The surface that the antibody covers on this target, a bacterial protein annotated as viral A-type inclusion protein, is almost entirely helical, with methionines and other nonpolar side chains set among charged and polar ones.

Target sequence: MRKLFFVCVLSLSVLACKEKETKAETQEGPTQMEQVMETHDELMPQMSTIAQYINKLEMTMDSTKVDTARLNAISDLKQANASMMQWMKDFGNAFESDEILNGAALSEEKKKLLNTFEANVNALKEEMNTAVENAEKTLDN

Starting antibody Fv: VH: QVQLQESGPGLVKPSQTLSLTCSFSGFSLSTYGNILGWIRQPSGKGLEWLAHISRRGSPDYNPSLKSRLTISKDTSKNQVSLKITSVTAADTAVYFCARKNFLLRKINSWGQGTLVTVSS VL: DIQMTQSTSSLSASVGDRVTITCRASQSVIGLLNWYQQKPGKAVKLLIYWADILHSGVPSRFSGSGSGTDYTLTISSLQQEDFATYFCQQAVTPPYTFGQGTKLEIK

Backbone model:
Amino acid sequence: MRKLFFVCVLSLSVLACKEKETKAETQEGPTQMEQVMETHDELMPQMSTIAQYINKLEMTMDSTKVDTARLNAISDLKQANASMMQWMKDFGNAFESDEILNGAALSEEKKKLLNTFEANVNALKEEMNTAVENAEKTLDN
Amino acid sequence: QVQLQESGPGLVKPSQTLSLTCSFSGFSLSTYGNILGWIRQPSGKGLEWLAHISRRGSPDYNPSLKSRLTISKDTSKNQVSLKITSVTAADTAVYFCARKNFLLRKINSWGQGTLVTVSS
Amino acid sequence: DIQMTQSTSSLSASVGDRVTITCRASQSVIGLLNWYQQKPGKAVKLLIYWADILHSGVPSRFSGSGSGTDYTLTISSLQQEDFATYFCQQAVTPPYTFGQGTKLEIK
């Protein structure tokens, strides 16, 4: 179930980012920033898995035959890793340390930006999961 | 301003439990993204990662030492502790507290270290 | 465990020299490779993370490069204050292993 929803990246109408805060809020659950970071934490072990599977797929490759399934699995893993690193770099550049780590309040512009990063990290989760699952199937053959 | 200060016993006898405490300031373990952990350096040797703990209290241990390690936190005291059971001379080292940025997977703050000697 | 190897344990150079320190991983670390500087009596300092990103406040004479299993730290014009031991570390999978270190001695 891979969704290509980049609709919130550009020309977001007021509908996509329309969330009004009326005053200082008492949040009973995790904030949006905390939810984004929980998804990131969930994906961190997958980066280790990706590295391990790239190594296994390359080390067990039969050099006498073209193995398209194995080559595609390696390519998907490398792409998923690149997507994760790019998200982390872009996210770290977009927000200040106290906003990420210490819960500092976000401007309205940064709240809209966080919606985009949330959508992108959820899409990244699907990309990484798919790449890992395909690699596992390929290694089982 | 981030500060990390290790404290430990200095000298521990073989077979006992080594207990270390890191007192910190300038950030909170209750805030998302802060990971505190321990790294050690035996005399004249390299650095060895031991353990990390996140705000949710999920520990992550060096697998070769996992059965002997316990990392815990006390957020009310701004402290993270490490216990190493059944110590031997091989556990003699300088022990560092370290703050890891979980997003960037880097150790951006280190304490000065505390020497622990295991000797009878 | 991923082994990190710094094949040179000690290196001597003069102020102004270009110095390169190498680090090899036993398997791909996918660019999650950090460099640290350790001086006697001082806290360890982060220099480079993700192979080639300079940490805030680190002088621009420091740079990193590499991919896969092979990584380097370069000091473009060695200064007297760069006398230290340099460690690489993989940040991919526990245990987050370090190289053995390269001691840089200033002639």
């Amino acid at each position: 179930m891979r969704k290509l929803f980049f609709v919130c990246v550009l020309s977001l109408s007021v509908l996509a980012c329309k969330e009004k805060e009326t005053k200082a809020e008492t949040q009973e659950g995790p904030t949006q920033m905390e939810q984004v970071m929980e998804t990131h934490d969930e994906l961190m072990p997958q980066m280790s898995t990706i590295a391990q599977y790239i190594n296994k797929l390359e080390m067990t490759m039969d050099s006498t035959k073209v193995d398209t399934a194995r080559l595609n699995a390696i390519s998907d893993l490398k792409q998923a890793n690149a997507s994760m690193m790019q998200w982390m770099k872009d996210f770290g550049n977009a927000f200040e340390s106290d906003e990420i780590l210490n819960g500092a309040a976000l401007s309205e512009e940064k709240k809209k930006l966080l919606n985009t990063f949330e959508a992108n990290v959820n899409a990244l989760k699907e990309e990484m999961n798919t790449a890992v699952e395909n690699a596992e199937k390929t290694l089982d053959n | 301003q981030v500060q990390l200060q290790e404290s430990g016993p200095g000298l521990v006898k073989p077979s006992q439990t080594l207990s270390l405490t890191c007192s910190f300031s300038g950030f909170s373990l209750s805030t998302y993204g802060n990971i505190l952990g321990w790294i050690r350096q035996p005399s004249g040797k390299g650095l060895e990662w031991l353990a990390h703990i996140s705000r949710r209290g999920s520990p992550d241990y060096n697998p070769s030492l996992k059965s002997r390690l316990t990392i815990s936190k006390d957020t009310s005291k701004n402290q993270v502790s490490l216990k190493i059971t059944s110590v031997t001379a091989a556990d003699t080292a300088v022990y560092f507290c370290a703050r890891k940025n979980f997003l960037l997977r880097k150790i951006n703050s280190w304490g000065q270290g505390t020497l622990v000697t295991v000797s009878s | 465990d991923i082994q990190m190897t710094q094949s040179t344990s000690s290196l001597s150079a003069s102020v102004g020299d270009r110095v390169t320190i190498t680090c090899r991983a036993s398997q791909s670390v996918i660019g999650l490779l950090n460099w640290y500087q350790q001086k006697p009596g001082k806290a360890v300092k982060l220099l480079i993370y993700w192979a080639d990103i300079l940490h805030s406040g680190v002088p621009s004479r420091f740079s990193g490069s590499g991919s896969g299993t092979d990584y380097t730290l370069t000091i473009s014009s060695l200064q007297q204050e760069d006398f230290a031991t340099y460690f690489c570390q993989q940040a991919v999978t526990p245990p987050y292993t370090f190289g053995q270190g390269t001691k840089l001695e200033i002639k």

Every structure and effect on binding described here is a computed estimate, presumably a sensible one, and none has been measured. H: and L: mark the binder's heavy and light chains, target residues have no prefix, and numbering is sequential along each chain. Each candidate is built on and compared with the baseline, the best design so far. The first baseline is the starting design, which cannot be placed on the target with confidence.

What happens with H:N34R in CDR-H1 and L:I30L in CDR-L1, where neither old residue has an identifiable partner? The candidate is predicted to bind worse and is dropped. Its placement is also uncertain, so no contacts explain the result.

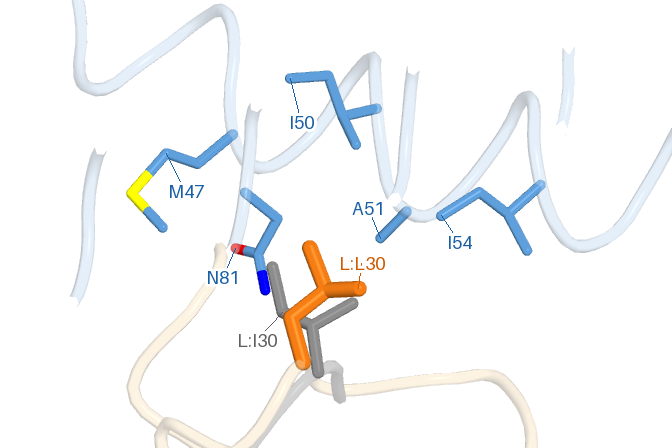
L:I30L, with the old side chain gray, the new one orange, and target residues M47, I50, A51, I54 and N81 blue. The close-ups each come from a single predicted structure, whose polar contacts are dashed; some don't hold up in repeat predictions, and the text doesn't count them.

How does the starting design respond to H:L104Y in CDR-H3 and L:V92L in CDR-L3, again at positions without defined contacts? The modelled interaction gets stronger, and both changes enter the baseline. H:Y104 lies against G92 and hydrogen-bonds to its backbone, while L:L92 meets M47 and S48, bonding to S48 through its own backbone. Glycine leaves room for a ring to approach the main chain, which may suit tyrosine, but this pair does not separate the two contributions.

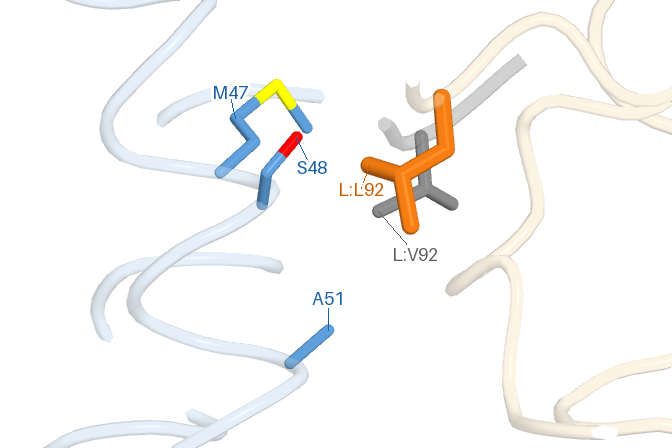
L:V92L beside target residues M47, S48 and A51.

What follows from H:Y104R, which replaces that tyrosine on G92? A large predicted loss follows, and tyrosine stays. The binder no longer has a reliable placement, perhaps because a flexible, charged chain is a poor substitute for a flat ring on this helix.

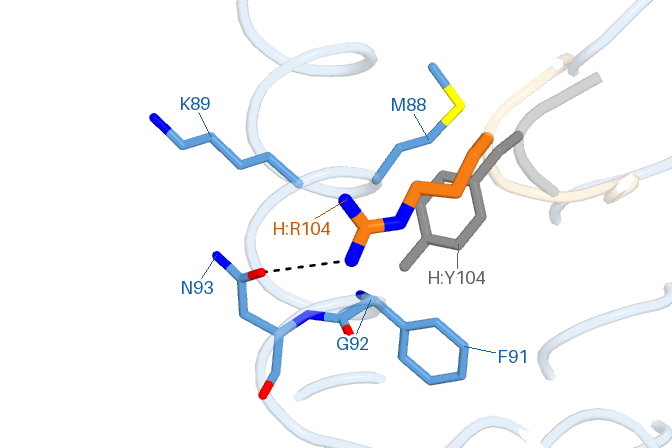
H:Y104R with target residues M88, K89, F91, G92 and N93.

What does L:L92R do where leucine rests on M47 and S48? It makes the modelled interaction much weaker and is discarded. The binding position becomes uncertain; arginine is probably too long or too polar for this spot beside a methionine.

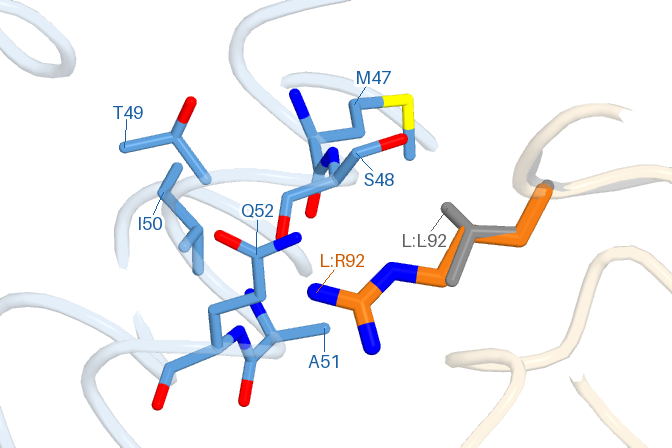
L:L92R laid onto the earlier design's pose, near target residues M47, S48, A51 and Q52.

In CDR-H1, H:Y32 touches M37 and E38, while L:I30 touches M47, A51 and N81, so how does H:Y32L with L:I30H fare? It is far inferior by the score, and the baseline stands. No dependable arrangement emerges. Removing an aromatic ring could be responsible, as could putting a polar one into a largely nonpolar patch.

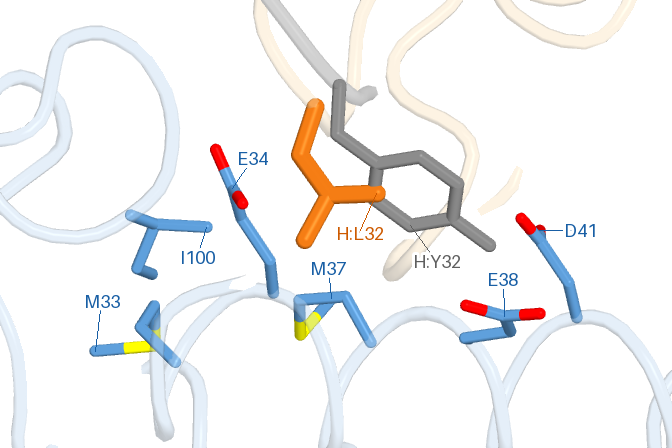
H:Y32L near target residues E34, M37, E38 and D41.

What if L:I30L, at that same patch, is paired with H:F27T, which replaces a CDR-H1 ring that only grazes N102? The result is a predicted gain, and both changes are kept. H:T27 has no lasting partner, and L:L30 rests on A51 and N81. These contacts do not explain the gain. Since L:I30L also belongs to an earlier losing pair, it cannot simply take the credit.

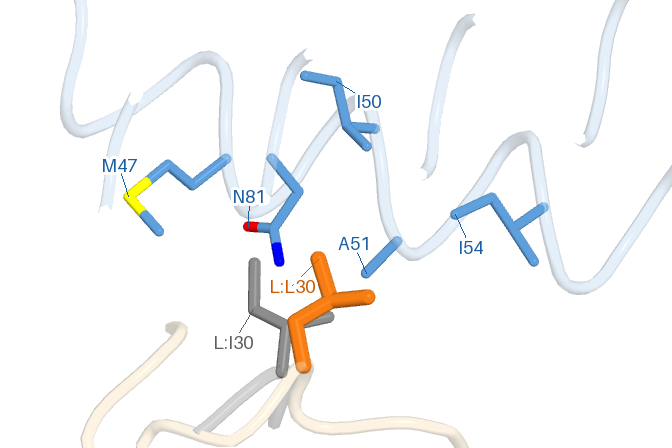
L:I30L among target residues M47, I50, A51, I54 and N81.

With H:G33 in CDR-H1 brushing L101, and H:R56 in CDR-H2 forming salt bridges to E38 and D41, what comes of H:G33F plus H:R56S? This candidate is predicted to bind worse and is set aside. H:F33 settles against S97, I100 and L101, and contacts appear elsewhere with H40, S48 and N81, but H:S56 holds nothing steadily. The lost charge pairing may outweigh the added packing.

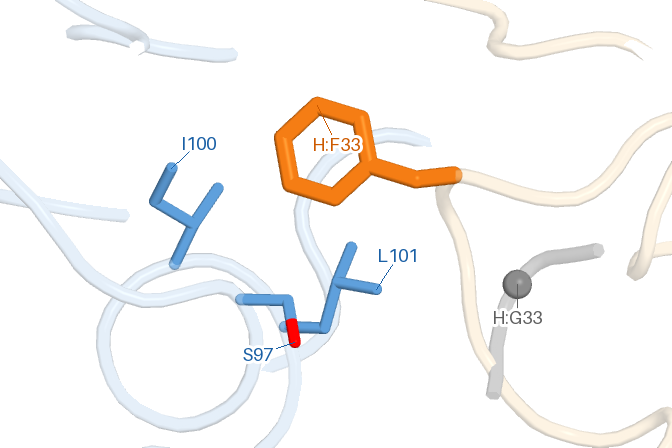
H:G33F by target residues S97, I100 and L101, with the old binder laid onto the new pose.

How do H:R55K and H:Y104H compare with a baseline whose CDR-H2 arginine pairs with D41 and whose tyrosine now skims M88, K89, G92 and N93? They bring a large predicted loss, and neither is kept. H:K55 bonds to the backbone of L101 instead of pairing with D41, H:H104 only grazes G92, and H:F102 leaves I100. Keeping the charge or the aromatic character apparently does not guarantee the same fit, though either change could be responsible.

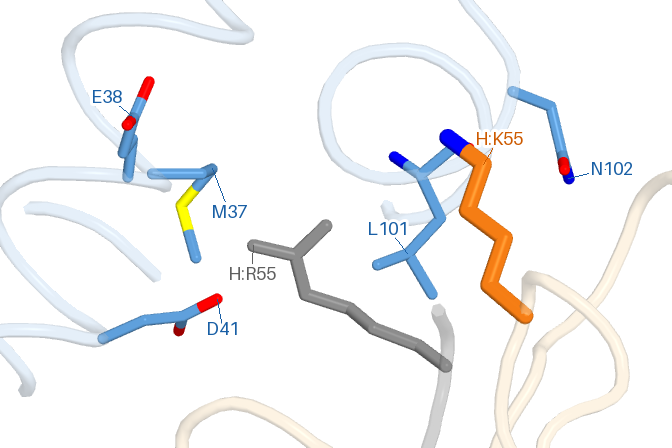
H:R55K with target residues M37, E38, D41, L101 and N102.

What is the effect of H:L103S, at a CDR-H3 leucine nestled against H40, M88 and F91? The modelled interaction gets weaker, so leucine remains. Serine hydrogen-bonds to D41, H:Y104 engages M88, and H:F102 trades M37 and I100 for D41, which loses its salt bridge to H:R56. The new polar bonds seem not to repay the loss of nonpolar packing.

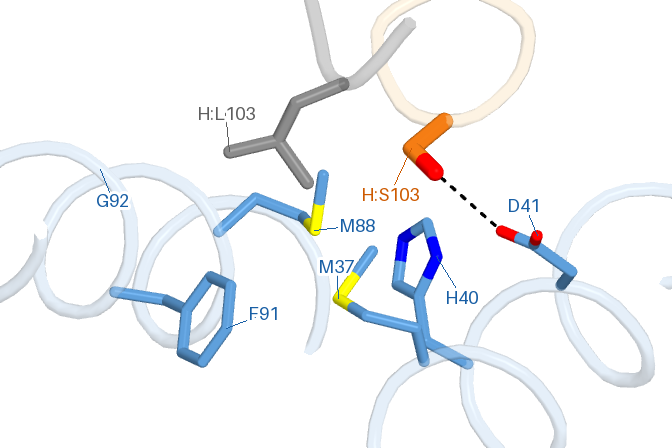
H:L103S near target residues H40, D41, M88 and F91.

Neither H:P59 in CDR-H2 nor L:P94 in CDR-L3 touches the target consistently, so what do H:P59T and L:P94L do? The pair is inferior by the score and goes no further. Both new residues also lack steady contacts. L:L92 gains a backbone hydrogen bond to S48, while H:R56 loses its bridge to D41. Proline restricts the backbone, so one or both prolines may help position neighbouring residues.

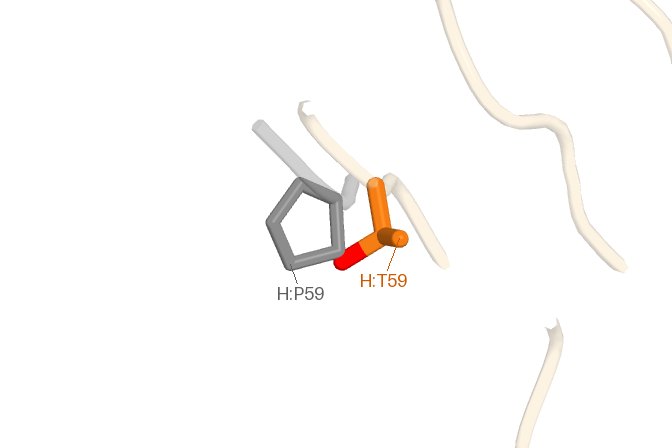
H:P59T, with no target residue close enough to be drawn.

What results from H:Y32R, where the tyrosine now has no steady partner, together with L:L32F, where a CDR-L1 leucine lies on M47 and M85? Predicted binding is about the same, and the baseline is retained. H:R32 forms a salt bridge with E34, L:F32 adds M44 to the leucine's partners, and L:L30 reaches M47. The extra contacts bring no clear benefit, for reasons that are not evident.

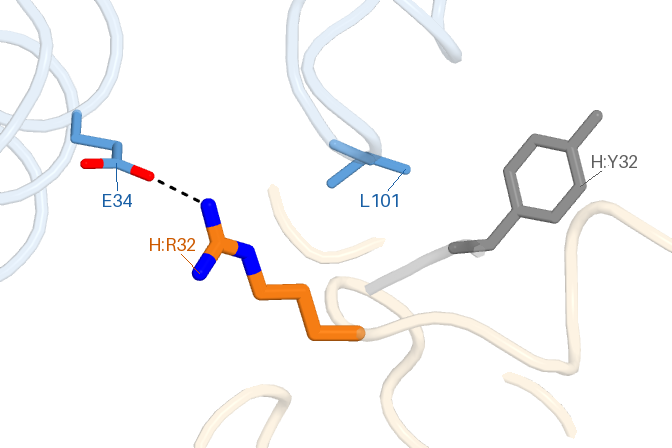
H:Y32R near target residues E34 and L101, with the old binder laid onto the new pose.

How about H:Y32I with H:Y104Q, replacing both the unengaged tyrosine and the one lightly touching the helix around G92? The candidate is predicted to bind much worse and is rejected. H:I32 just reaches L101 and N102, H:Q104 has no stable contact, and L:T93 loses its hydrogen bond to S48. Alongside the arginine and histidine variants, this suggests that H:Y104 matters more than its light contacts imply, although H:Y32I may contribute.

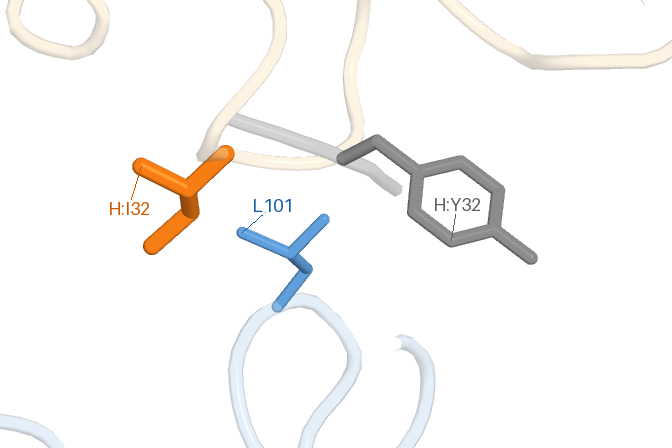
H:Y32I beside target residue L101, with the old binder laid onto the new pose.

Where does the design stand after H:G33K, at the glycine bordering L101, and L:L92F, at the leucine lying on M47, S48 and A51? The modelled interaction gets far weaker, and both changes are dropped. The binder cannot be positioned reliably. Both changes add bulk, so crowding at either site is plausible.

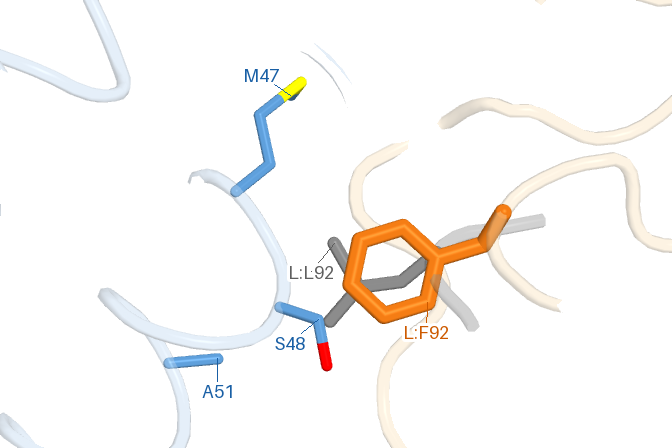
L:L92F with target residues M47, S48 and A51.

Given that H:R55 pairs with D41 and H:F102 in CDR-H3 covers M37, I100 and L101, what do H:R55F and H:F102L yield? They yield a predicted loss, leaving the baseline as it is. H:F55 finds no steady partner, H:L102 sits against D41, and H:R56 loses its bridge to that aspartate. New packing by H:Y32 on E34 and E38, and by H:L103 on M37, apparently fails to offset the lost charge pairs, the lost ring, or both.

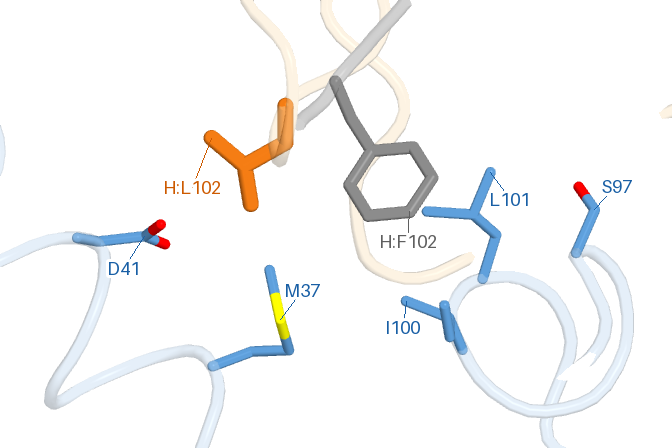
H:F102L among target residues M37, D41, S97, I100 and L101.

What happens when L:L92V alone restores the starting residue where leucine presses on M47, S48 and A51? This candidate is superior by the score and becomes the baseline. Valine touches those residues only lightly, but in CDR-L1, L:Q27 now packs against N55 and hydrogen-bonds to it, and L:L30 reaches I54. A smaller side chain probably lets the neighbouring loop settle onto the helix. That fits the losses with arginine and phenylalanine, and suggests that H:L104Y drives the earlier paired gain.

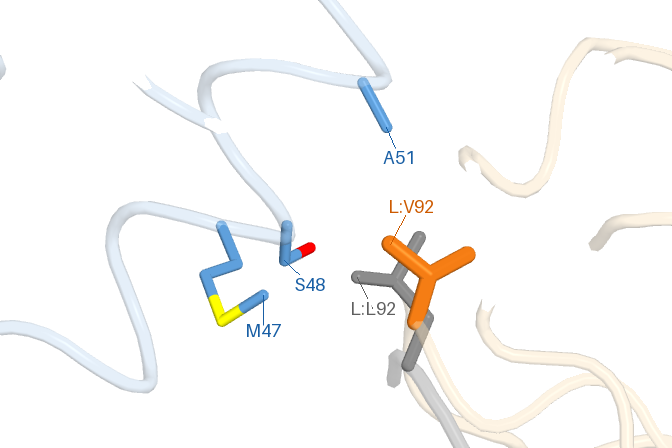
L:L92V beside target residues M47, S48 and A51.

How do L:L32F and L:T93S perform, replacing the leucine on M47 and M85 and the CDR-L3 threonine bonded to S48? Together they are predicted to bind worse and are not adopted. L:F32 adds M88 and L:S93 keeps the S48 bond, but L:Q27 loses its hydrogen bond to N55 and L:L30 leaves I54. The larger ring or the missing methyl group may shift how the light chain sits.

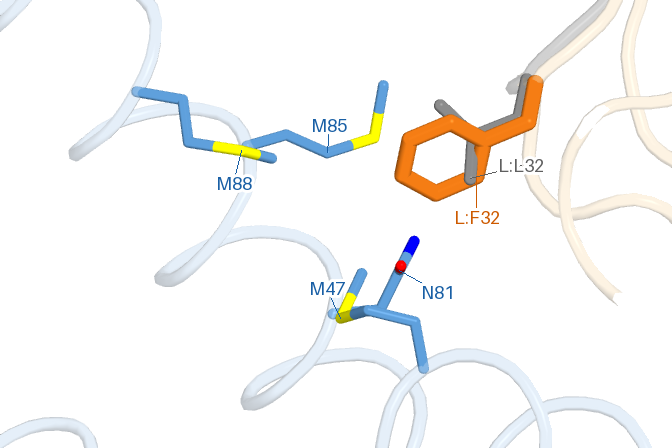
L:L32F with target residues M47, N81, M85 and M88.

The best design overall carries H:F27T, H:L104Y and L:I30L, with L:V92 back as it began. It is predicted to bind far better than the starting design, and its interface is modelled with confidence.

Final sequence: VH: QVQLQESGPGLVKPSQTLSLTCSFSGTSLSTYGNILGWIRQPSGKGLEWLAHISRRGSPDYNPSLKSRLTISKDTSKNQVSLKITSVTAADTAVYFCARKNFLYRKINSWGQGTLVTVSS VL: DIQMTQSTSSLSASVGDRVTITCRASQSVLGLLNWYQQKPGKAVKLLIYWADILHSGVPSRFSGSGSGTDYTLTISSLQQEDFATYFCQQAVTPPYTFGQGTKLEIK

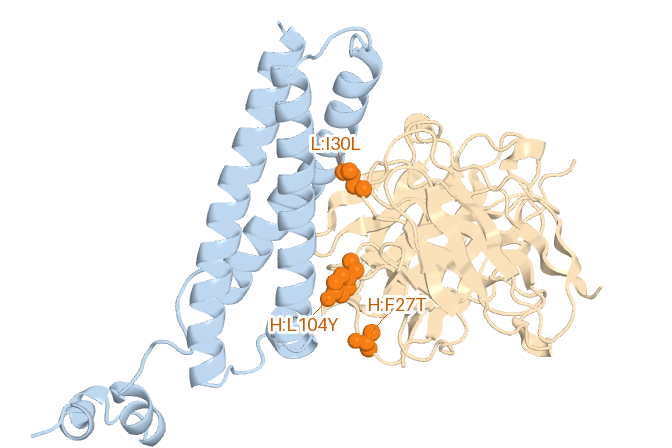
The whole final complex, with the target pale blue, the binder pale orange, and side chains that differ from the start as orange spheres.

The predictions favor a binder that covers this target's methionine-rich helices with nonpolar and aromatic side chains. In CDR-H3, that means the ring of H:F102 on M37, I100 and L101, and the aliphatic H:L103 on H40, M88 and F91. In the light chain, it means L:L30 on A51, I54 and N81, L:L32 on M47 and M85, and the broad ring of L:W50 on M85, M88 and K89. Hydrogen bonds complete the interface, from H:R105 to the backbone of M44, L:Q27 to N55, and L:T93 to S48.

They also favor a compact side chain at L:92 and tyrosine at H:104, although neither is among the firm final contacts. The same goes, less certainly, for arginines at H:55 and H:56, which pair with the acidic patch at E38 and D41 in an earlier baseline and are changed only alongside other residues. The predictions argue against bulk or charge at L:92, a small polar residue at H:103, replacing H:P59 and L:P94 together, and adding contacts at the expense of those already in place.